Scientist: The target is a thiamine phosphate synthase/TenI domain-containing protein from Dactylosporangium, and the binder is an 80-residue minibinder.
Target sequence: MVTPLILFTDRRQAQRPLDEVVNRAIDGGARLVVLGEEDLPAAQRQDLADRLRVMLDGVKGRLVLAEDATAFRKCHNLDDLVAAADAGVGFATLSPIYPTRSKPGYGPPLGLAALARMALVVPVPVYALGGVDSPQRVRDCLDQGASGVAVMGAVMRAEDPARFVKELLTV
Starting binder: MEKFVKELLKRVRENGDIIALKTLMYYIASGKEKEEESKEIIKEVRELAKELGIDLKELKESFMKNREKFKKLLEEYEKR

A model of the two together, with the target as the first chain:
């Protein structure tokens, strides 16, 4: 499955029940969702995953668990991306590209120049993550060679997640 | 810009030298490059791939598989 947008969940930032946020994001065009919420009790998290899978199956989408290191890797530098490529994972995120509220403890943002140079040399699809919260930023990341973008807090906090996702996808 | 980077870029621009291109990709992967060098290398990789009809994913896969070759080539150019 090839998608220009990956949604990461974070219920702590959500303005409404997480199911509703994800359902609205799917209405806006989201098709790949990475389920975090690792701090939920296992039975609760499984119930949530089952519900999200039903939603995504309805649109031929995909649910990936955040800890599934065979599906994807969370990367912060070139060495991480090289390891992800060598592992043969389906995609990698590269973060943070821009300043972001979602993970304030990280160092300075990598920026578009770093995205471009790193995406140039690895064959794994690279998704720009961290502060990619406007159509212009999506366009800029794609212009630098990202396969797509990954969003979390901007969608969780959005007043209208469907419209927000739709706007990001129309770049 | 380093003299050897200019030499490799010249081979790419004038001769479509794919070996020089992949050597420059290793230079980026090594992390030694200056920002202005990376901008120029990225531009030339995209331009040559487009001109020759090369799939960028395939180029990157071939590069990654053969990284040691291009490491050695880069070292030879650095000694000049």
């Amino acid at each position: 499955m090839v998608t220009p947008l990956i949604l990461f969940t974070d219920r702590r930032q959500a303005q409404r029940p997480l199911d509703e946020v994800v359902n609205r994001a799917i209405d806006g065009g989201a098709r790949l969702v990475v389920l975090g919420e690792e701090d939920l009790p296992a039975a609760q998290r499984q119930d949530l995953a089952d519900r999200l899978r039903v939603m995504l199956d309805g649109v031929k989408g995909r649910l990936v668990l955040a800890e599934d290191a065979t599906a994807f890797r969370k990367c912060h530098n070139l060495d991480d991306l090289v390891a992800a490529a060598d592992a043969g994972v389906g995609f990698a995120t590269l973060s943070p590209i821009y300043p972001t509220r979602s993970k304030p403890g990280y160092g300075p943002p990598l920026g578009l120049a770093a995205l471009a140079r790193m995406a140039l040399v690895v064959p794994v699809p690279v998704y720009a993550l961290g502060g990619v919260d406007s159509p212009q930023r999506v366009r800029d990341c794609l212009d630098q060679g990202a396969s797509g973008v990954a969003v979390m807090g901007a969608v969780m906090r959005a007043e209208d997640p469907a419209r927000f996702v739709k706007e990001l996808l129309t770049v | 810009m380093e003299k050897f980077v200019k030499e490799l870029l010249k081979r790419v621009r004038e001769n479509g030298d794919i070996i020089a291109l992949k050597t420059l990709m290793y230079y980026i992967a090594s992390g030694k490059e200056k920002e202005e060098e990376s901008k120029e290398i990225i531009k030339e990789v995209r331009e040559l791939a487009k001109e020759l009809g090369i799939d960028l994913k395939e180029l990157k896969e071939s590069f990654m598989k053969n990284r040691e070759k291009f490491k050695k080539l880069l070292e030879e150019y650095e000694k000049r």
Every structure and outcome we discuss is computed, not measured, so real experiments could show different effects on binding. Trial 1 makes two changes to the starting design: I28L in helix 2 and Y77W in helix 4. What happens?

Colleague: The pair ranks far worse, so the starting design remains the working design. Binder I28 begins with a backbone hydrogen bond to target R117 and packs against target R117 and V121. As L28 it has only faint contact with R117 and L120. Residue 77 has no steady contact in either form. The weakened contacts at 28 fit the result, but they don't explain why so similar a side chain would lose them.

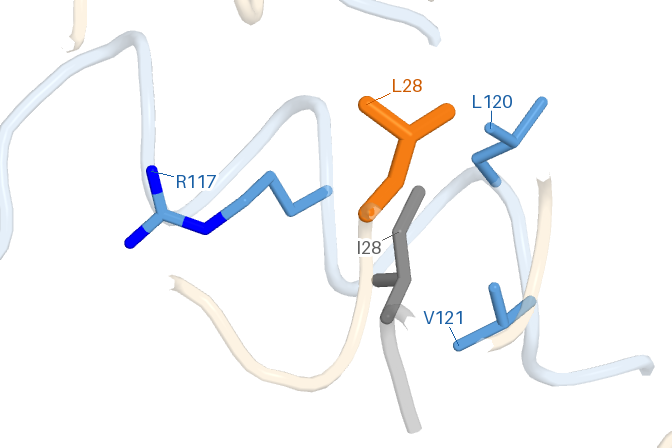
Close-up of I28L, with target residues R117, L120 and V121. These views use one predicted model apiece and draw its polar contacts as dashes; the description keeps to bonds found in a majority of the models.

Scientist: Trial 2 combines V45F in helix 3 with E61P in helix 4. How does it fare?

Colleague: Predicted affinity falls a long way, and neither change is kept. F45 still packs on target L120, and P61 still packs on target P123. The losses are elsewhere: binder I28 gives up its backbone hydrogen bond to R117 and its packing on V121, and binder E33 loses its salt bridge with R117. Perhaps the bulkier phenylalanine disturbs the fit, but proline can also disrupt a helix, and the trial can't separate them.

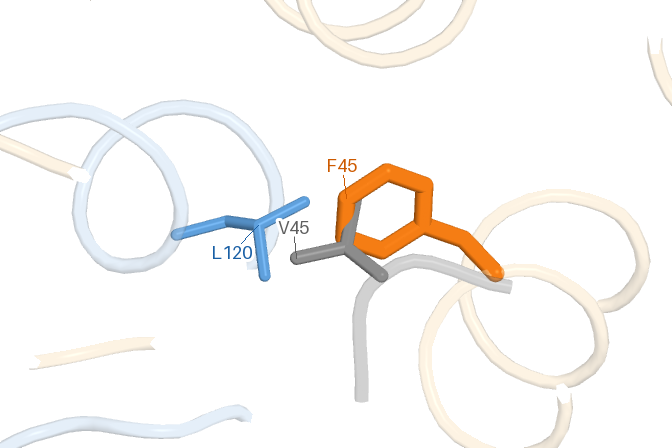
Close-up of V45F, with target residue L120.

Scientist: In trial 3 the changes are I28Q and E61W. Where does that leave the prediction?

Colleague: Much weaker predicted binding, so the working design stays put. Q28 packs on target R117 and L120 but loses the backbone hydrogen bond and the contact with V121. W61 keeps the packing on P123 that E61 had, while binder M64 loses its contact with target V82. A polar glutamine is probably a poorer match for V121 than isoleucine, though tryptophan at 61 may share the blame.

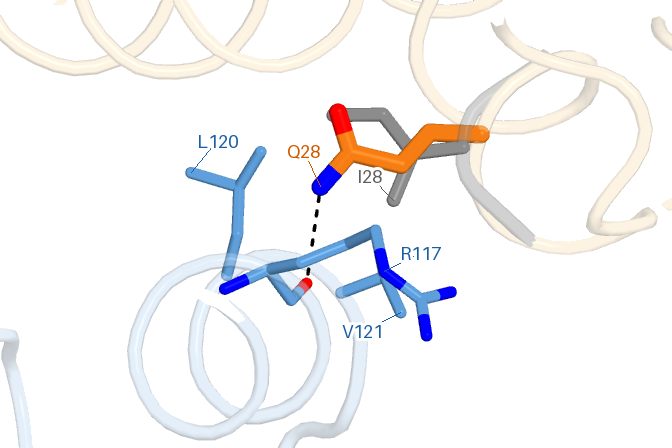
Close-up of I28Q, with target residues R117, L120 and V121.

Scientist: Trial 4 stays in helix 4, with K57Q and M64H. What do they do?

Colleague: The modelled interaction gets stronger, and both changes carry forward into the working design. K57 had only a slight contact with target P123; Q57 forms a side-chain hydrogen bond to that residue's backbone. M64 packed on target V82 and P123, whereas H64 packs on A85 and P123 and hydrogen-bonds to target D86. Polar side chains that can pair with polar groups here are a likely reason, but the two gains can't be ranked. Binder A29 now also packs on V121, and binder S38 on R117.

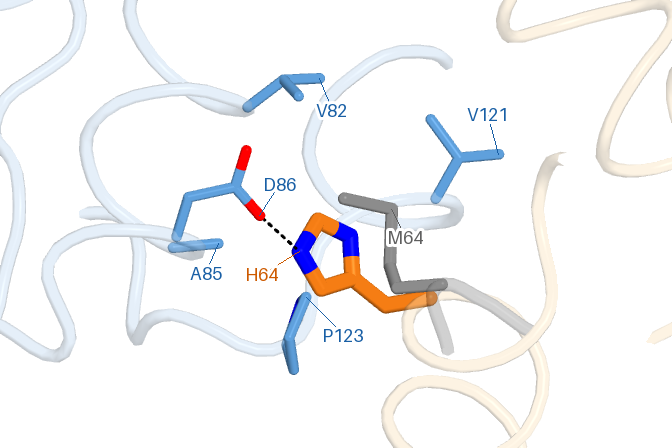
Close-up of M64H, with target residues V82, A85, D86, V121 and P123.

Scientist: Trial 5 tests A29V in helix 2 with F63L in helix 4. Better or worse?

Colleague: Far worse in the ranking, so A29 and F63 stay. V29 reaches both L78 and V121 on the target, and L63 keeps F63's packing on V121. Yet I28 loses its contact with V121, and E33 its salt bridge with R117. More contact at the changed positions doesn't make up for that. The larger side chain at 29 may crowd its surroundings, but F63L could matter too.

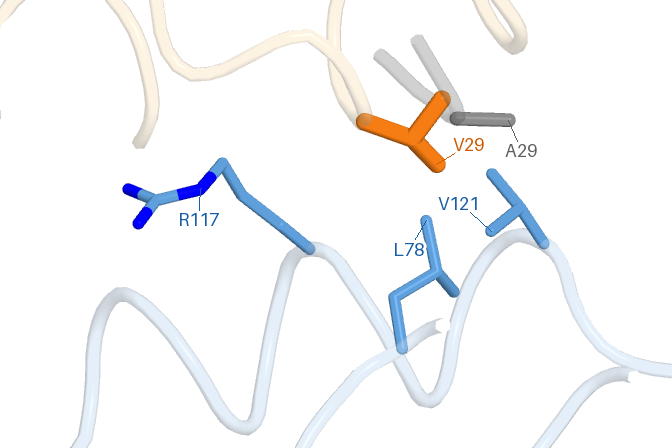
Close-up of A29V, with target residues L78, R117 and V121.

Scientist: Trial 6 alters the same two positions differently, with A29L and F63Y. What is the outcome?

Colleague: Predicted affinity is much lower, and the working design is unchanged. The binder takes up a different pose. L29 has no steady contact with the target, while Y63 packs on P123 and hydrogen-bonds to the backbone of V121. So a new polar contact doesn't rescue the design. Leucine's extra bulk at 29 may be hard to fit, although the shifted pose could come from either change.

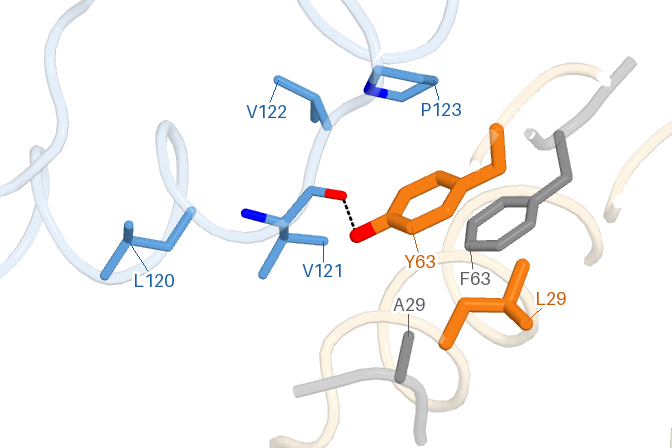
Close-up of F63Y and A29L, the old binder laid onto the new pose, with target residues L120, V121, V122 and P123.

Scientist: For trial 7, S38W in helix 3 is paired with K60Y in helix 4. How does that rank?

Colleague: Far worse, and neither is adopted. In the working design, K60's side chain hydrogen-bonds to the backbone of target A119 and packs on L120, V122 and P123, while S38 packs on R117. With both changed, the prediction settles on no reliable placement, so there are no new contacts to read. Tyrosine lacks lysine's positive charge and may not replace its role, but the much larger W38 is also a suspect.

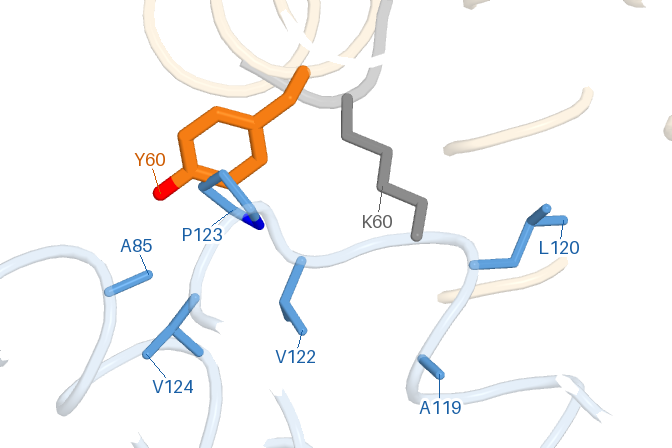
Close-up of K60Y, the variant laid onto the earlier design's pose, with target residues A85, A119, L120, V122, P123 and V124.

Scientist: Trial 8 makes four changes: I28V in helix 2, V45E and R46K in helix 3, and R67Y in helix 4. What does the model say?

Colleague: Predicted binding is far weaker, so all four are dropped. Before the changes, I28 packs on R117 and V121, V45 packs on L120, R46 hydrogen-bonds to the backbone of target Q144, and R67 only grazes V82 and V121. Afterwards the binder's position is uncertain. A charged glutamate facing L120 is a plausible problem, but four changes at once leave the cause open.

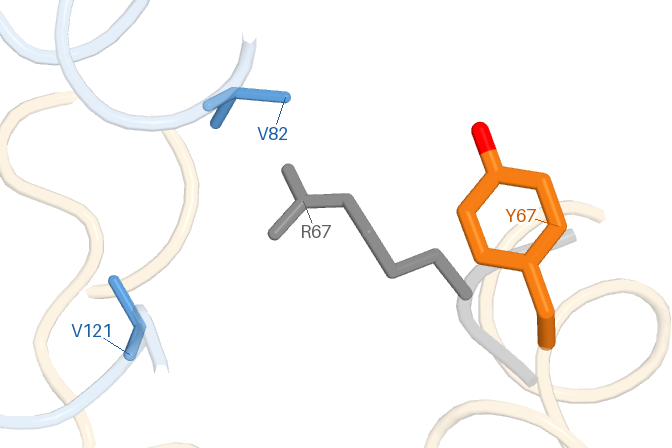
Close-up of R67Y, the variant laid onto the earlier design's pose, with target residues V82 and V121.

Scientist: Trial 9 also has four: V12A in helix 1, V45I and R46F in helix 3, and E61K in helix 4. Does the ranking move?

Colleague: Barely: predicted affinity is about the same, and the working design is kept as it was. I45 packs on L120 just as V45 did. F46 gives up the hydrogen bond to Q144's backbone but packs on L120 instead. K61 still packs on P123, and residue 12 touches nothing steadily in either form. One contact seems to be traded for another, so the set is tolerated together, which doesn't prove each change neutral.

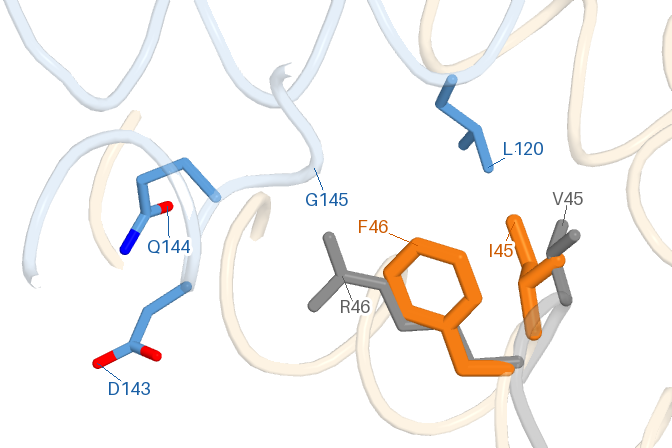
Close-up of R46F and V45I, with target residues L120, D143, Q144 and G145.

Scientist: Trial 10 brings I42W and R46M in helix 3, with K60W and R67M in helix 4. And the result?

Colleague: A large drop in predicted affinity, with nothing carried forward. I42 normally packs on A116, R117 and L120, and K60 holds its hydrogen bond to A119's backbone. The variant has no dependable pose, so what replaces those contacts is unknown. Three positive charges disappear and two bulky aromatics arrive. Either could contribute, and the trial can't say which does.

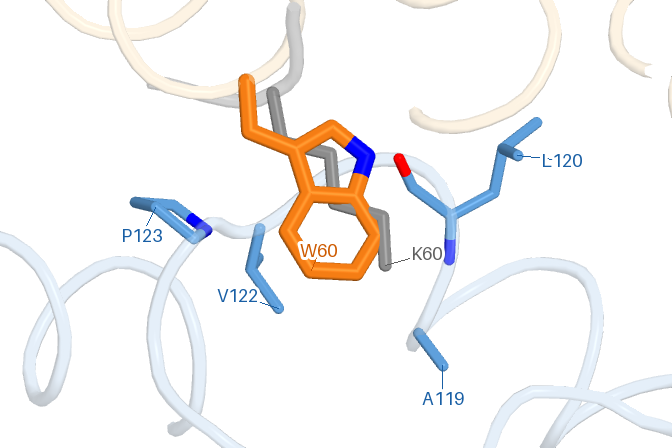
Close-up of K60W, the variant laid onto the earlier design's pose, with target residues A119, L120, V122 and P123.

Scientist: Trial 11 returns to positions 38 and 60 with S38Q and K60E. How do they do?

Colleague: This pair ranks far worse, so S38 and K60 remain. Again the model can't place the binder with confidence. K60E replaces a positive charge with a negative one where lysine had bonded to A119's backbone, which probably suits the site poorly. S38Q, a larger side chain near R117, can't be cleared.

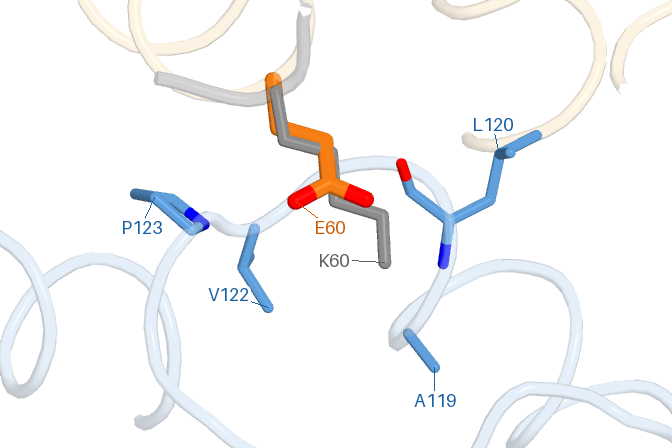
Close-up of K60E, with target residues A119, L120, V122 and P123.

Scientist: Trial 12 has E33D, in the loop after helix 2, and R67K in helix 4. Any effect?

Colleague: Hardly any: the predicted affinity holds level, and the working design keeps E33 and R67. D33 still packs on R117 and forms the salt bridge with it. K67 touches V82 and D86 only lightly, much as R67 did with V82 and V121. Both changes preserve charge, which likely explains the small effect.

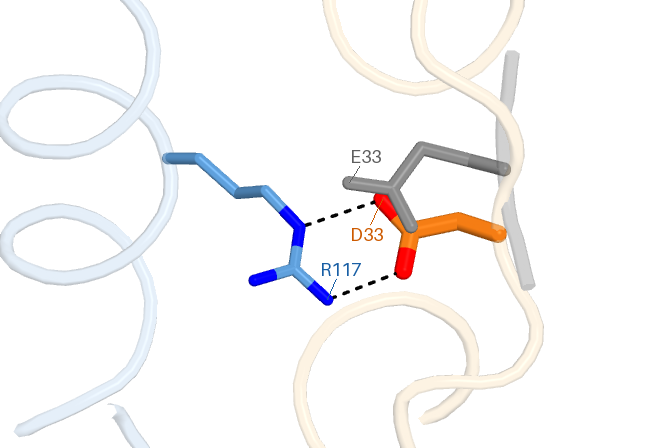
Close-up of E33D, with target residue R117.

Scientist: Trial 13 combines I28V and A29V in helix 2, E33Y in the loop and K60Y in helix 4. What comes out?

Colleague: Much lower predicted affinity, and all four are rejected. The pose is unreliable, so no replacement contacts can be named. E33Y removes the negative charge that pairs with R117, and K60Y removes the lysine that bonds to A119's backbone. Losing both charged side chains is a reasonable suspicion, but V28 and V29 changed as well.

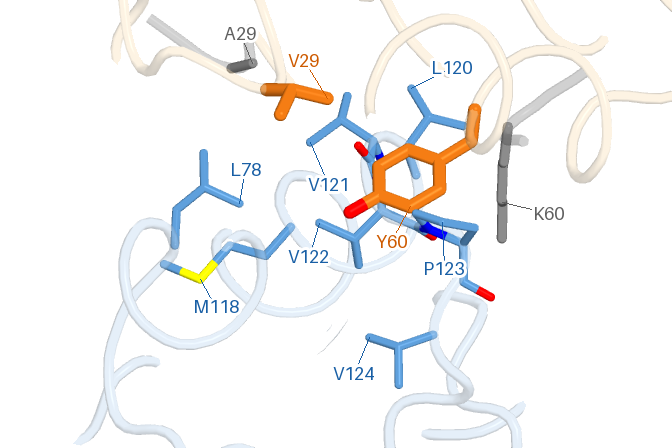
Close-up of K60Y and A29V, the variant laid onto the earlier design's pose, with target residues L78, M118, L120, V121, V122, P123 and V124.

Scientist: In trial 14, I42E and V45L in helix 3 join Q57K and F63L in helix 4. Stronger or weaker?

Colleague: Far weaker in the prediction, so the working design stands. The binder again has no trustworthy placement. In the working design I42 packs on A116, R117 and L120, so a charged glutamate there probably sacrifices nonpolar packing. Q57K also removes the side chain that hydrogen-bonds to P123's backbone. The separate costs remain unknown.

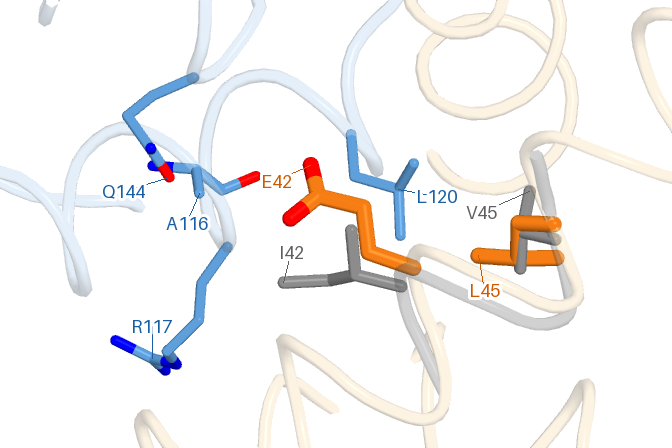
Close-up of I42E and V45L, the variant laid onto the earlier design's pose, with target residues A116, R117, L120 and Q144.

Scientist: Trial 15 is M25I in helix 2 with G31Q in the following loop. What do they change?

Colleague: The ranking gets far worse, and M25 and G31 are retained. That is surprising from the contacts alone: M25 only brushes L120 and V121, and G31 only brushes R117. The variant's pose is uncertain, so the contacts don't explain the drop. Glutamine is much larger than glycine and may disturb the loop, but M25I isn't excluded.

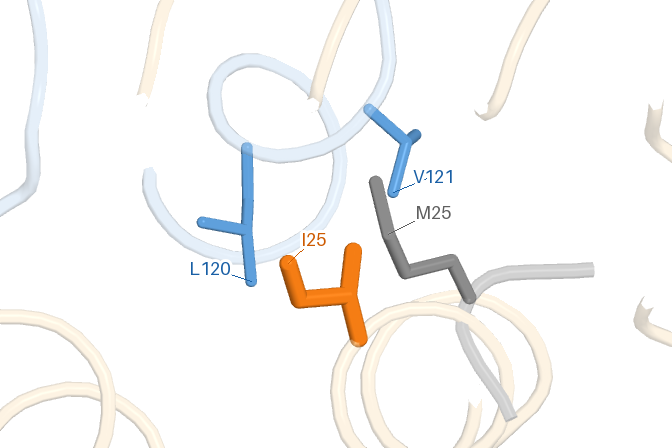
Close-up of M25I, with target residues L120 and V121.

Scientist: Trial 16 puts L9I and K10R in helix 1, I28L in helix 2 and L73K in helix 4. How does this set score?

Colleague: It ranks better, and all four changes join the working design. L28 packs on R117 and V121, as I28 did, and adds a backbone hydrogen bond to R117. Positions 9, 10 and 73 have no steady target contact before or after. R67 gains a side-chain hydrogen bond to V121's backbone, while S38 loses its packing on R117. The same I28L accompanied a large drop in trial 1, alongside Y77W and without Q57 or H64, so its effect may depend on its surroundings. The improvement belongs to the set.

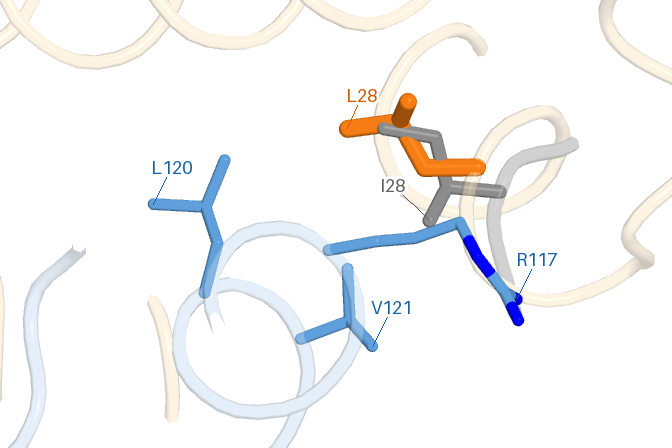
Close-up of I28L, with target residues R117, L120 and V121.

Scientist: Trial 17 pairs M25A in helix 2 with R46F in helix 3. Where does it land?

Colleague: Far lower in predicted affinity, so neither is carried forward. The model finds no secure pose. R46F loses the side chain that bonds to Q144's backbone, yet it was tolerated within trial 9's set. That directs some suspicion to M25A, which shrinks a nonpolar side chain, but doesn't prove it.

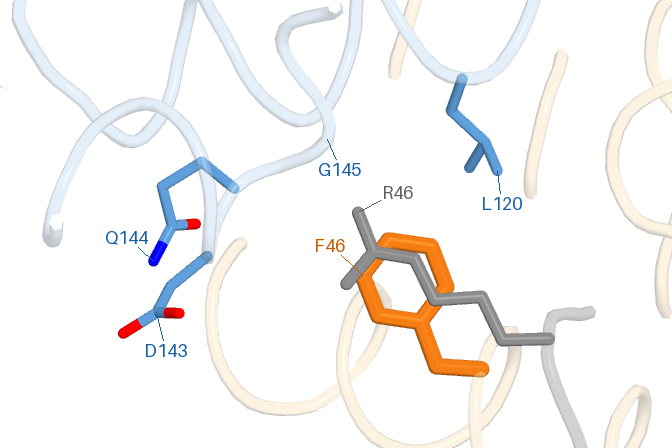
Close-up of R46F, with target residues L120, D143, Q144 and G145.

Scientist: Which design is best overall?

Colleague: The one from trial 16, carrying K57Q, M64H, L9I, K10R, I28L and L73K. It ranks far better than the start.
Final binder: MEKFVKELIRRVRENGDIIALKTLMYYLASGKEKEEESKEIIKEVRELAKELGIDLQELKESFHKNREKFKKKLEEYEKR

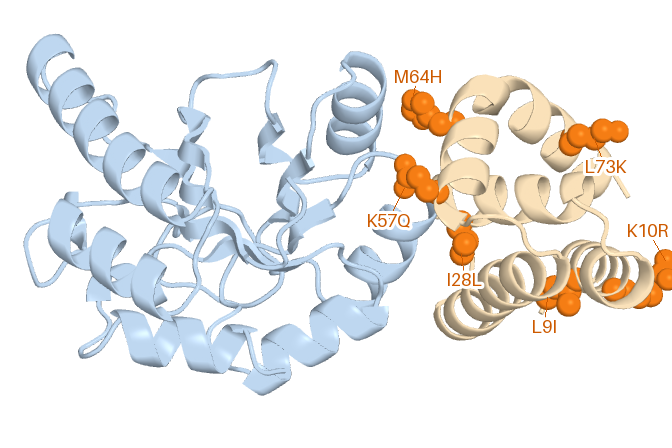
The whole final complex, target pale blue and binder pale orange, with side chains that differ from the start as orange spheres.

Scientist: So what does this target want from a binder?

Colleague: The predictions favor a nonpolar center with polar contacts around it. For the center, keep I42 against A116 and L120, a valine or isoleucine at 45 against L120, and F63 against V121. L28 works in the final design, but isn't reliably better everywhere. Keep 29 small: valine and leucine there appear only in trials that fall far.

Around that center, position 33 wants a negative charge for target R117; glutamate and aspartate both serve. Lysine is the safest choice at 60, since every trial replacing it with tyrosine, tryptophan or glutamate ranks far worse, always with other changes present. Q57 and H64 are favored as a pair, for P123's backbone and for D86. At 67, arginine or lysine holds up. Position 46 is less strict, as phenylalanine is tolerated in one set.

Avoid putting charge at 42 or 45, and be wary of proline or tryptophan at 61 and of changes to M25, though none of these was tested alone. Above all, judge the whole interface: a new contact at one position often comes with a worse prediction overall.